Engineer: The target is a YheU family protein from Pseudobdellovibrionaceae, and the site spans parts of its helices, strands and loops. The binder is an antibody Fv.

Target sequence: MNEEVKPPVEIPQEDLSADAIEGIIEAFILREGTDYGSVEVSLSAKKEQIRKQLARKDIKIVFDFASESVTLMTKAEWQKLQRLSQT

Starting binder: VH: EVQLVESGGGLVQPGGSLRLSCVASGLNINDYRTSWVRQAPGKGLEWVSAIIPIVDYTYYSDSVKGRFTISRDSSMNTLYLQMDSLRVEDTAVYFCARGQNFFSPGANFRSYGLEYWGQGTLVTVSS VL: QSVVTQPPSVSAAPGQKVTISCSGGSFDFDKDSVSWYQQLPGTAPKLLIYDNNKRPSGIPDRFSGSKSGTSATLDITGLQTGDEADYYCGTRDSSRRRGVFGGGTKLTVL

Backbone model:
Amino acid sequence: MNEEVKPPVEIPQEDLSADAIEGIIEAFILREGTDYGSVEVSLSAKKEQIRKQLARKDIKIVFDFASESVTLMTKAEWQKLQRLSQT
Amino acid sequence: EVQLVESGGGLVQPGGSLRLSCVASGLNINDYRTSWVRQAPGKGLEWVSAIIPIVDYTYYSDSVKGRFTISRDSSMNTLYLQMDSLRVEDTAVYFCARGQNFFSPGANFRSYGLEYWGQGTLVTVSS
Amino acid sequence: QSVVTQPPSVSAAPGQKVTISCSGGSFDFDKDSVSWYQQLPGTAPKLLIYDNNKRPSGIPDRFSGSKSGTSATLDITGLQTGDEADYYCGTRDSSRRRGVFGGGTKLTVL
Repeated sequence: MNEEVKPPVEIPQEDLSADAIEGIIEAFILREGTDYGSVEVSLSAKKEQIRKQLARKDIKIVFDFASESVTLMTKAEWQKLQRLSQT
Repeated sequence: EVQLVESGGGLVQPGGSLRLSCVASGLNINDYRTSWVRQAPGKGLEWVSAIIPIVDYTYYSDSVKGRFTISRDSSMNTLYLQMDSLRVEDTAVYFCARGQNFFSPGANFRSYGLEYWGQGTLVTVSS
Repeated sequence: QSVVTQPPSVSAAPGQKVTISCSGGSFDFDKDSVSWYQQLPGTAPKLLIYDNNKRPSGIPDRFSGSKSGTSATLDITGLQTGDEADYYCGTRDSSRRRGVFGGGTKLTVL
């Protein structure tokens, strides 16, 4: 028996442990894929850039019930998703 | 040291209610999918319910849906199973069992592997 | 309705190998993973194998798992009398997005 799938929800970053946030950041970078020729940006530098964006509230941590997974999206992407789910 | 400790089992009449607790130590429940699994005397394992606590996403087997409610109290690092409208066939040892870290980079969201188990608490539903 | 099937019992002599199967129509073998559990008499289950073929720390390599097609297997080599237990596979019921266990297999070491 399949159940109706809820729309995605934001996870406030303050509800997560530091280790959880680091895991989310790393998983996101790995899912985005590694640019084969981009040696100017290390994994450590990519993580730090994302940490700064989280601290500024420029990106959101989102749980997607359909895929049962966590991802990151921009504030603008999140707001657009919320408007679409309200129509 | 990771521990899960179940409590709240006991003898109850059919139609009654009981609340089980699963107290976790050595881990933050918000990081994990956690399940209740039961085993009737002399029978096999039966998955009952699970929760992803950080988003309060709950799952139930057909046999308990509508009668049982899984919930959490993150401040107490504790999960609950509220069991209402109990039946004789609900008689079992109830285990709380922790799945994988949901936020690990290598997490397999389709895995229901249960790495840590409590000792179980016995629920007996009998007149 | 999908049922995850295991043989009800298997047996072999000490030192030998057994294979326990786990199959069912509810498996999404491209996406869902299989776990295996040992339950000694009077105890809670213990995870032996997760993600089809991975062992948690402390599980000896004489326990191994695999998944192929619509089935999964647990292999136990170098059987010891202490391996006498009930064994369960666990997986996801893809149609219901819920956990499910096989019916269990009683291993007797003769």

How should I read the results?

Analyst: Structures and outcomes are all computed, not measured, with each mutation judged by how a prediction model rates the interface. Each design is compared with the parent, the best design so far. H: and L: mark the binder's heavy and light chains, target residues have no prefix, and numbering is sequential along each chain.

Engineer: What does L:F29->Y do?

Analyst: Predicted binding is essentially unchanged, so the parent stays. Neither ring makes a lasting contact with the target from this CDR-L1 position, which probably leaves the added hydroxyl little to do.

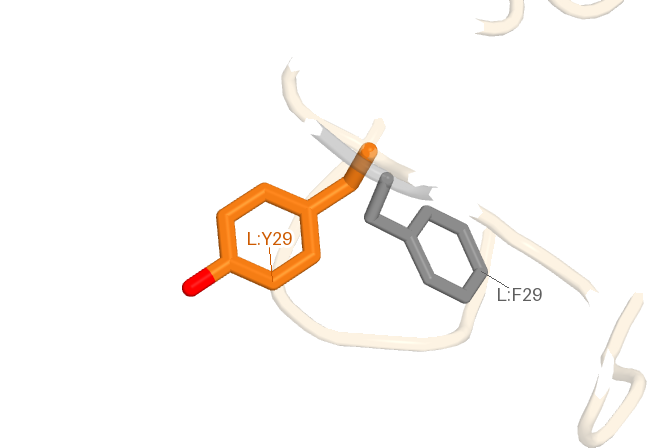
L:F29->Y is shown with the old side chain gray and the new one orange; target residues, blue in close-ups, are too distant to appear here. These views use one predicted model apiece and draw its polar contacts as dashes; the text goes by what most predictions agree on, which may be fewer bonds.

Engineer: And H:V55->S/L:R98->Y?

Analyst: The modelled interface deteriorates sharply. In the parent, H:V55 in CDR-H2 sits against hydrophobic I11, F63 and F65, while L:R98 in CDR-L3 forms a salt bridge with E3. Serine is small and polar, and tyrosine has no positive charge, so either could hurt. The mutant cannot be placed reliably, leaving its contacts unknown.

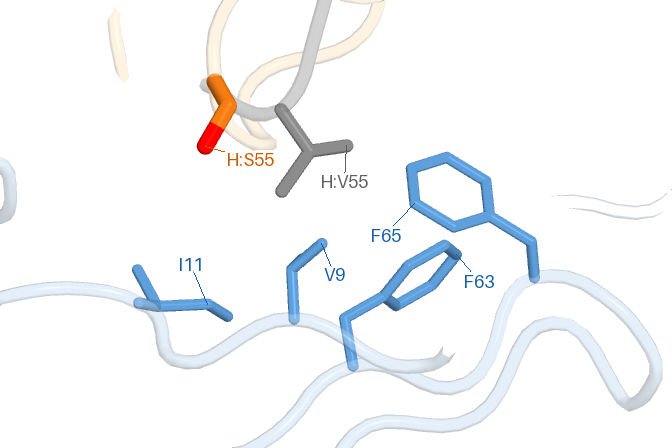
H:V55->S is shown with target V9, I11, F63 and F65.

Engineer: What about H:Y112->L, in CDR-H3?

Analyst: Predicted affinity rises, and this becomes the parent. The tyrosine only grazes E68, and leucine has no consistent target contact, but H:R33 in CDR-H1 gains a salt bridge with E68. The benefit may be indirect, with removal of the ring letting the arginine reach the carboxylate.

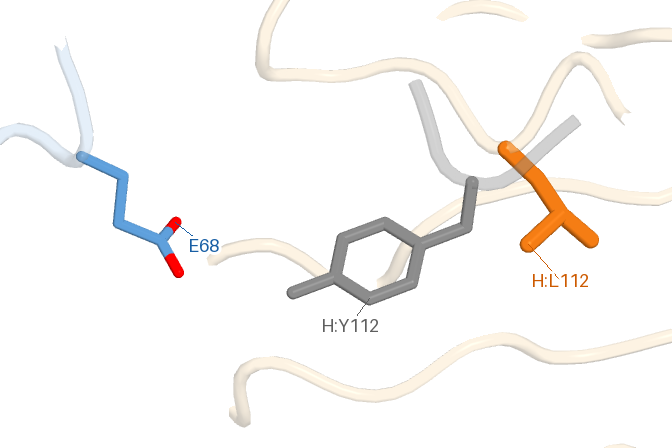
H:Y112->L appears beside target E68.

Engineer: In the same loop, how does H:F102->V/H:F103->L fare?

Analyst: Predicted binding is reduced. H:F102 rests on F63 and V70, whereas valine only brushes V70. At H:103, leucine keeps L16 and A20 but loses I24 and V70. The smaller side chains seem to cover this hydrophobic surface less well, though their effects cannot be separated.

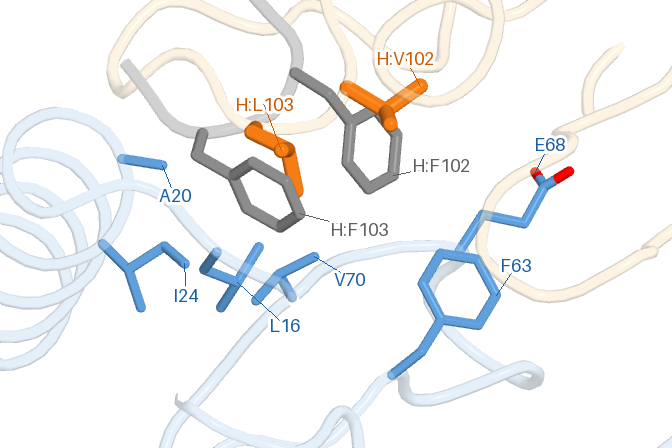
H:F102->V/H:F103->L is shown among target L16, A20, I24, F63 and V70.

Engineer: What happens with H:F103->W/H:F109->L?

Analyst: Predicted affinity holds about level, and the parent is retained. Tryptophan preserves the contacts with L16, A20, I24 and V70, suggesting room for a larger ring. Further along CDR-H3, leucine at H:109 keeps S69 but gives up the packing against E68.

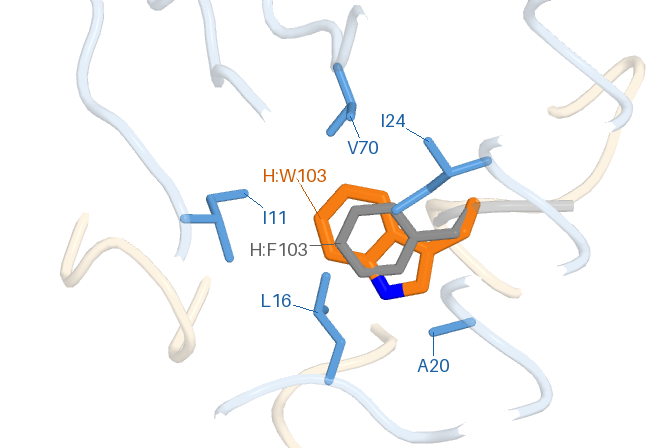
H:F103->W is drawn with target I11, L16, A20, I24 and V70.

Engineer: And H:F103->E/L:R97->Q?

Analyst: Predicted affinity falls steeply, and the binder shifts position. Glutamate loses the hydrophobic contacts of H:F103 and just skims G23. In CDR-L3, L:R97 hydrogen-bonds to the backbone of F65 and A66 and lies against E68, while glutamine hardly reaches F65 or E68. A charge at a nonpolar patch and the lost hydrogen bonds are both plausible costs. New contacts, H:Y57 with K6 and H:F102 with I24, do not compensate.

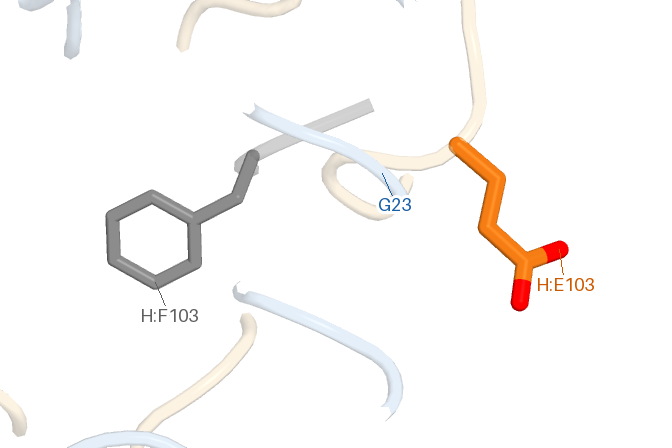
H:F103->E is shown near target G23, with the old binder overlaid on the new pose.

Engineer: What about H:F103->V/L:R97->T at those same positions?

Analyst: Predicted binding is again greatly reduced. Valine retains A20 and I24 but misses L16 and V70, and threonine loses the arginine's hydrogen bonds, keeping only slight contact with E68. Both replacements may simply be too short.

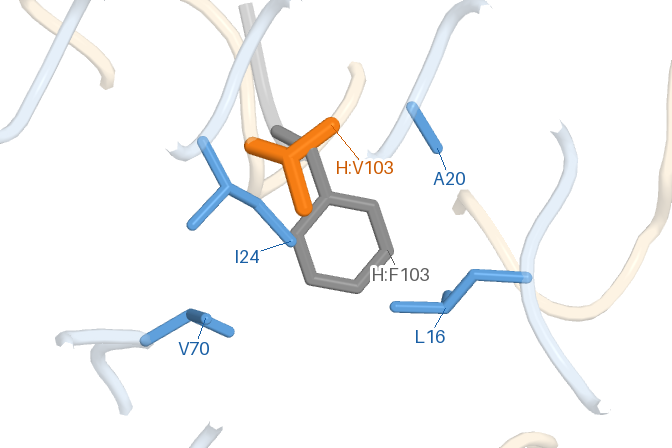
H:F103->V appears with target L16, A20, I24 and V70.

Engineer: How does H:Y57->G/H:F102->R do?

Analyst: The modelled interface deteriorates. Glycine removes the CDR-H2 ring that lies against F65, and arginine finds no steady partner where H:F102 meets F63 and V70. H:Y59 and L:R97 also stop packing against E68. Lost aromatic packing is a likely cause, but neither mutation is isolated.

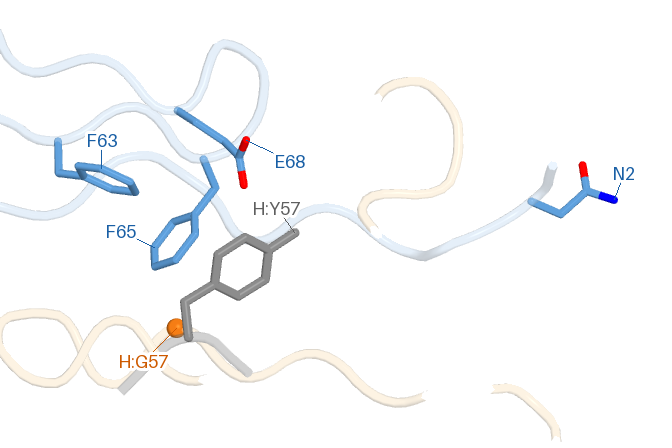
H:Y57->G is shown with target N2, F63, F65 and E68.

Engineer: In CDR-H1, what does H:N30->R/H:D31->L do?

Analyst: Predicted affinity falls. H:30 trades a hydrogen bond to the D15 backbone for a salt bridge with D15, and H:31 trades its hydrogen bond to S17 for packing against L16. Meanwhile H:I54 loses I11 and L16, and H:F103 loses A20. The original short polar residues may help seat the neighboring loops.

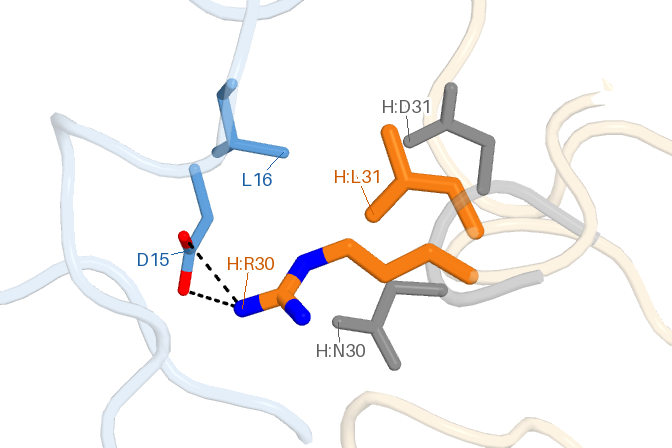
H:N30->R/H:D31->L is shown by target D15 and L16, with the old binder overlaid on the new pose.

Engineer: And H:Y59->A by itself?

Analyst: Predicted binding is reduced. This CDR-H2 tyrosine both hydrogen-bonds to E68 and leans on it, and alanine does neither. H:Y57 takes over those interactions, but L:R97 loses its bond to the F65 backbone. H:Y59 therefore appears to help organize the contacts around E68.

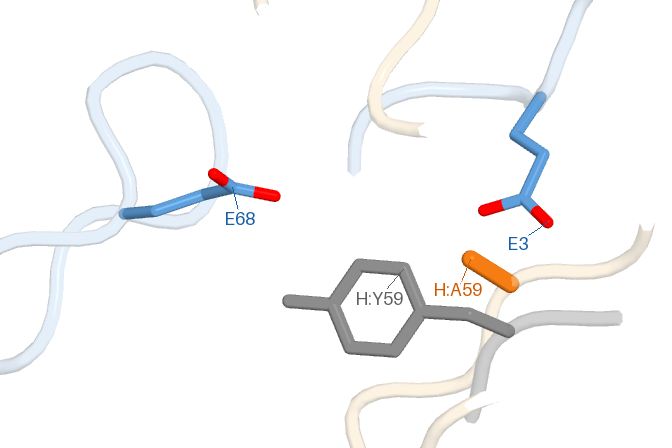
H:Y59->A is drawn with target E3 and E68.

Engineer: What comes of H:D31->K/H:R33->F?

Analyst: The modelled interface deteriorates severely, and no reliable bound arrangement emerges. In the parent, H:D31 hydrogen-bonds to S17 and H:R33 pairs with E68. Reversing one charge and removing the other would be expected to disrupt both interactions, though the new contacts cannot be read.

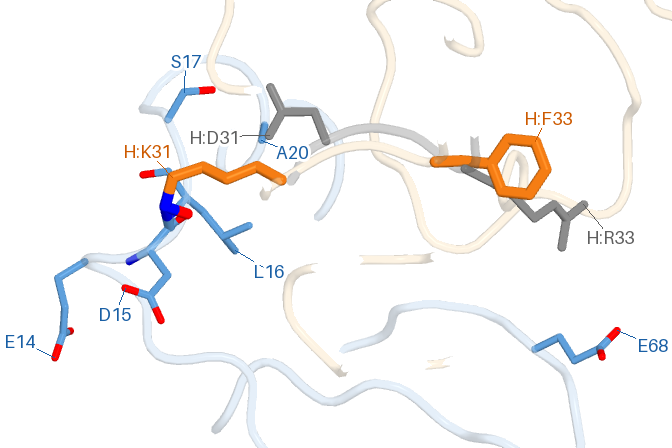
H:D31->K/H:R33->F appears with target D15, L16, S17, A20 and E68.

Engineer: How about H:I54->V/L:R92->Y?

Analyst: Predicted binding is improved, and both mutations join H:Y112->L in the parent. In CDR-H2, the smaller valine keeps I11 and L16 while letting go of D15. In CDR-L3, tyrosine replaces a salt bridge to E68 with a hydrogen bond and packing. H:D31 also gains a bond to the S17 backbone, while H:P105 loses A27. With H:R33 already pairing with E68, a neutral donor may suit L:92, but either mutation could be responsible.

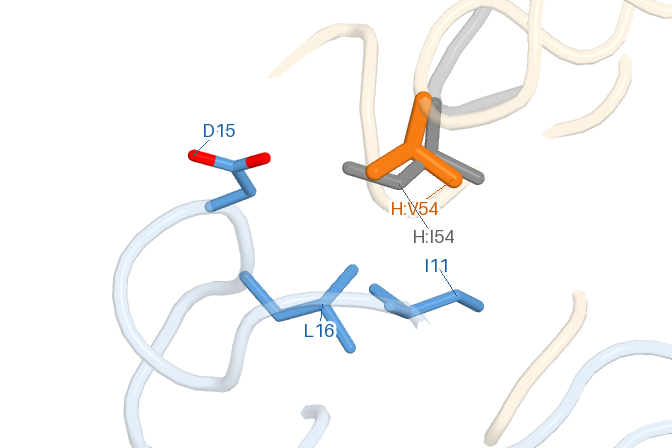
H:I54->V is shown with target I11, D15 and L16.

Engineer: From that parent, what does H:D31->L/H:S104->Y give?

Analyst: A large fall in predicted affinity. Leucine touches L16 but cannot reproduce the aspartate's hydrogen bonds to the side chain and backbone of S17. H:V54 also loses L16, and H:V55 loses F65. In CDR-H3, H:S104 only grazes G23 and tyrosine makes no lasting contact, so the contacts point toward H:31 as the cause.

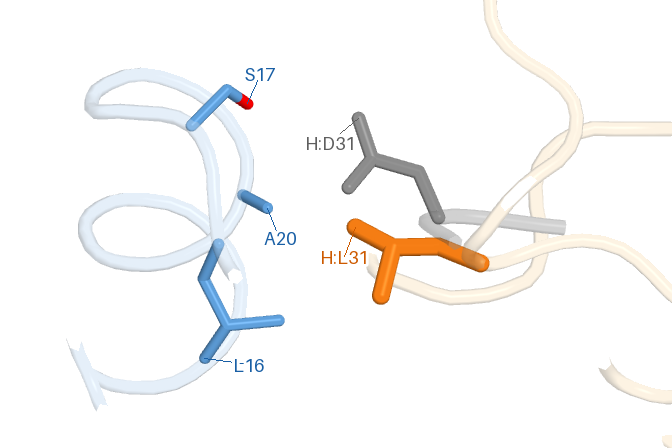
H:D31->L is drawn beside target L16, S17 and A20.

Engineer: And H:V55->M/H:F103->I?

Analyst: Predicted binding is strongly reduced, with no dependable pose to inspect. In the parent, H:V55 nestles among V9, I11, F63 and F65, while H:F103 covers I11, L16, A20, I24 and V70. Both replacements are hydrophobic, so shape probably matters: methionine is longer than valine, and isoleucine lacks a flat ring.

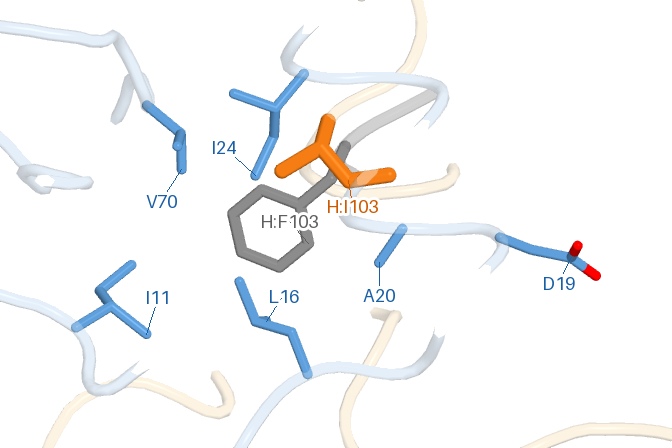
H:F103->I is shown among target I11, L16, A20, I24 and V70.

Engineer: What happens with H:F109->Y/L:R97->T?

Analyst: The modelled interface deteriorates. Tyrosine keeps S69 but no longer lies against E68, and threonine again loses the bonds to the F65 and A66 backbone. That fits a need for arginine's reach and hydrogen-bond donors at L:97, although the tyrosine may contribute.

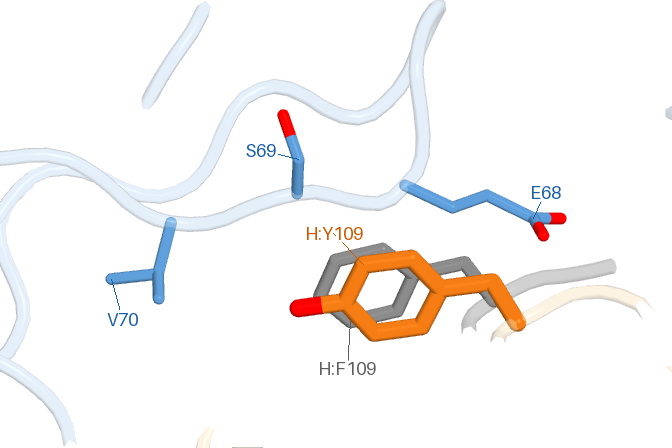
H:F109->Y appears with target E68, S69 and V70.

Engineer: How does H:V55->L/H:F109->N fare?

Analyst: Predicted affinity falls sharply. Leucine loses valine's close fit against V9, I11, F63 and F65, and merely brushes V9, E10, P12 and D15, perhaps because it is too bulky. Asparagine stays against E68 and bonds to its backbone, but loses S69. The salt bridge from framework residue H:K65 to E3 also disappears.

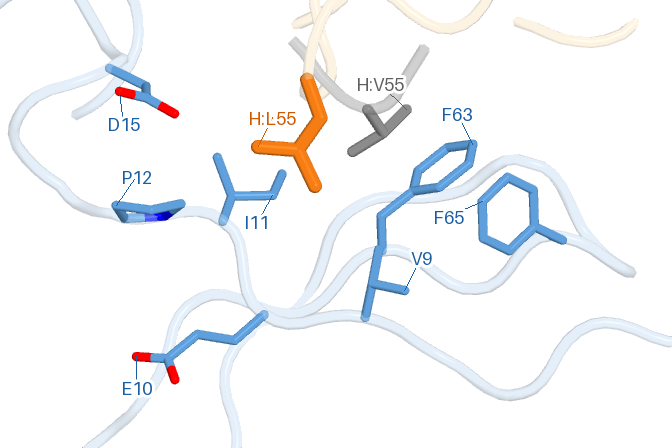
H:V55->L is shown with target V9, E10, I11, P12, D15, F63 and F65.

Engineer: And H:F103->Y/H:S104->Y?

Analyst: The modelled interface improves, and this becomes the parent. H:Y103 lies against D19, A20 and G23, leaving phenylalanine's contacts with I11, L16, I24 and V70. H:Y104 has no steady partner where serine grazes G23, and H:P105 loses E26. Further along, H:A107 and H:F109 gain backbone-to-backbone hydrogen bonds with V70 and E68 respectively, and H:N108 meets S69. CDR-H3 seems to rearrange and pair with the target strand, which may explain the gain, though neither mutation can be credited alone.

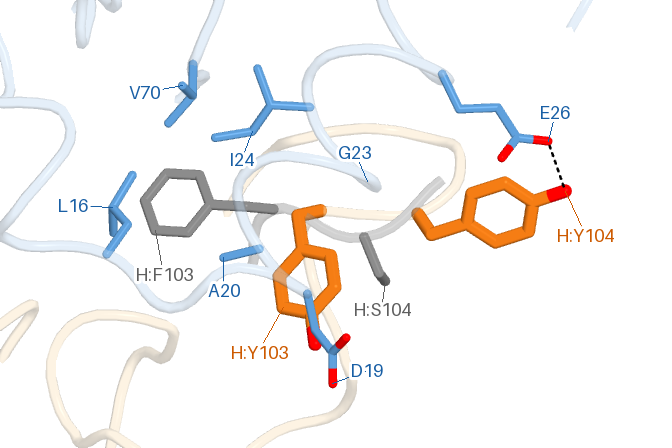
H:F103->Y/H:S104->Y is drawn with target L16, D19, A20, G23, I24, E26 and V70.

Engineer: Which design is best overall?

Analyst: That one, which carries H:I54->V/H:F103->Y/H:S104->Y/H:Y112->L/L:R92->Y. Its predicted binding is greatly improved over the start, and its interface is modelled with confidence.

Final binder: VH: EVQLVESGGGLVQPGGSLRLSCVASGLNINDYRTSWVRQAPGKGLEWVSAIIPVVDYTYYSDSVKGRFTISRDSSMNTLYLQMDSLRVEDTAVYFCARGQNFYYPGANFRSLGLEYWGQGTLVTVSS VL: QSVVTQPPSVSAAPGQKVTISCSGGSFDFDKDSVSWYQQLPGTAPKLLIYDNNKRPSGIPDRFSGSKSGTSATLDITGLQTGDEADYYCGTYDSSRRRGVFGGGTKLTVL

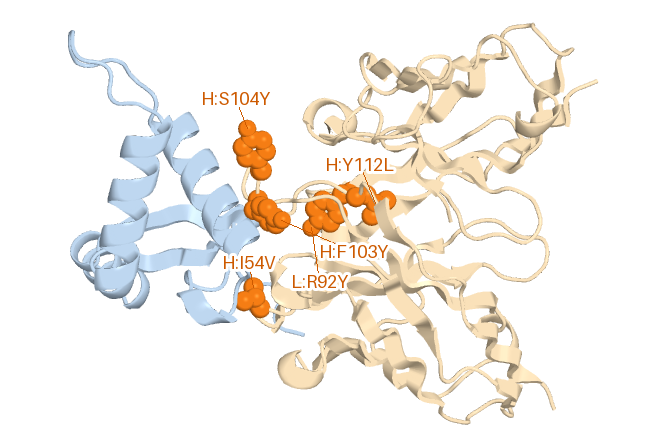
The final complex shows the target in pale blue and the binder in pale orange, with side chains that differ from the start as orange spheres.

Engineer: So what does this target want from a binder?

Analyst: The predictions favor surrounding E68 with positive charges and hydrogen-bond donors. In the best design, H:R33, H:R110 and L:R97 form salt bridges with it, while H:Y59 and L:Y92 supply hydrogen bonds. L:R97 also holds the F65 and A66 backbone. Single mutations support tyrosine over alanine at H:59 and leucine over tyrosine at H:112. The other preferences come from paired mutations and are less certain.

The hydrophobic patch of V9, I11, F63, F65 and V70 appears to suit compact aliphatic residues at H:52, H:54 and H:55, with rings at H:57 and H:102. Near D15 and S17, the predictions favor short polar residues, H:N30 and H:D31. They also favor an aromatic at H:103 against the helix around A20, and a CDR-H3 backbone that pairs with E68 and V70.

The changes to avoid, as far as predicted binding goes, are replacing valine at H:55, removing the ring at H:103, putting leucine or lysine at H:31, and shortening L:R97.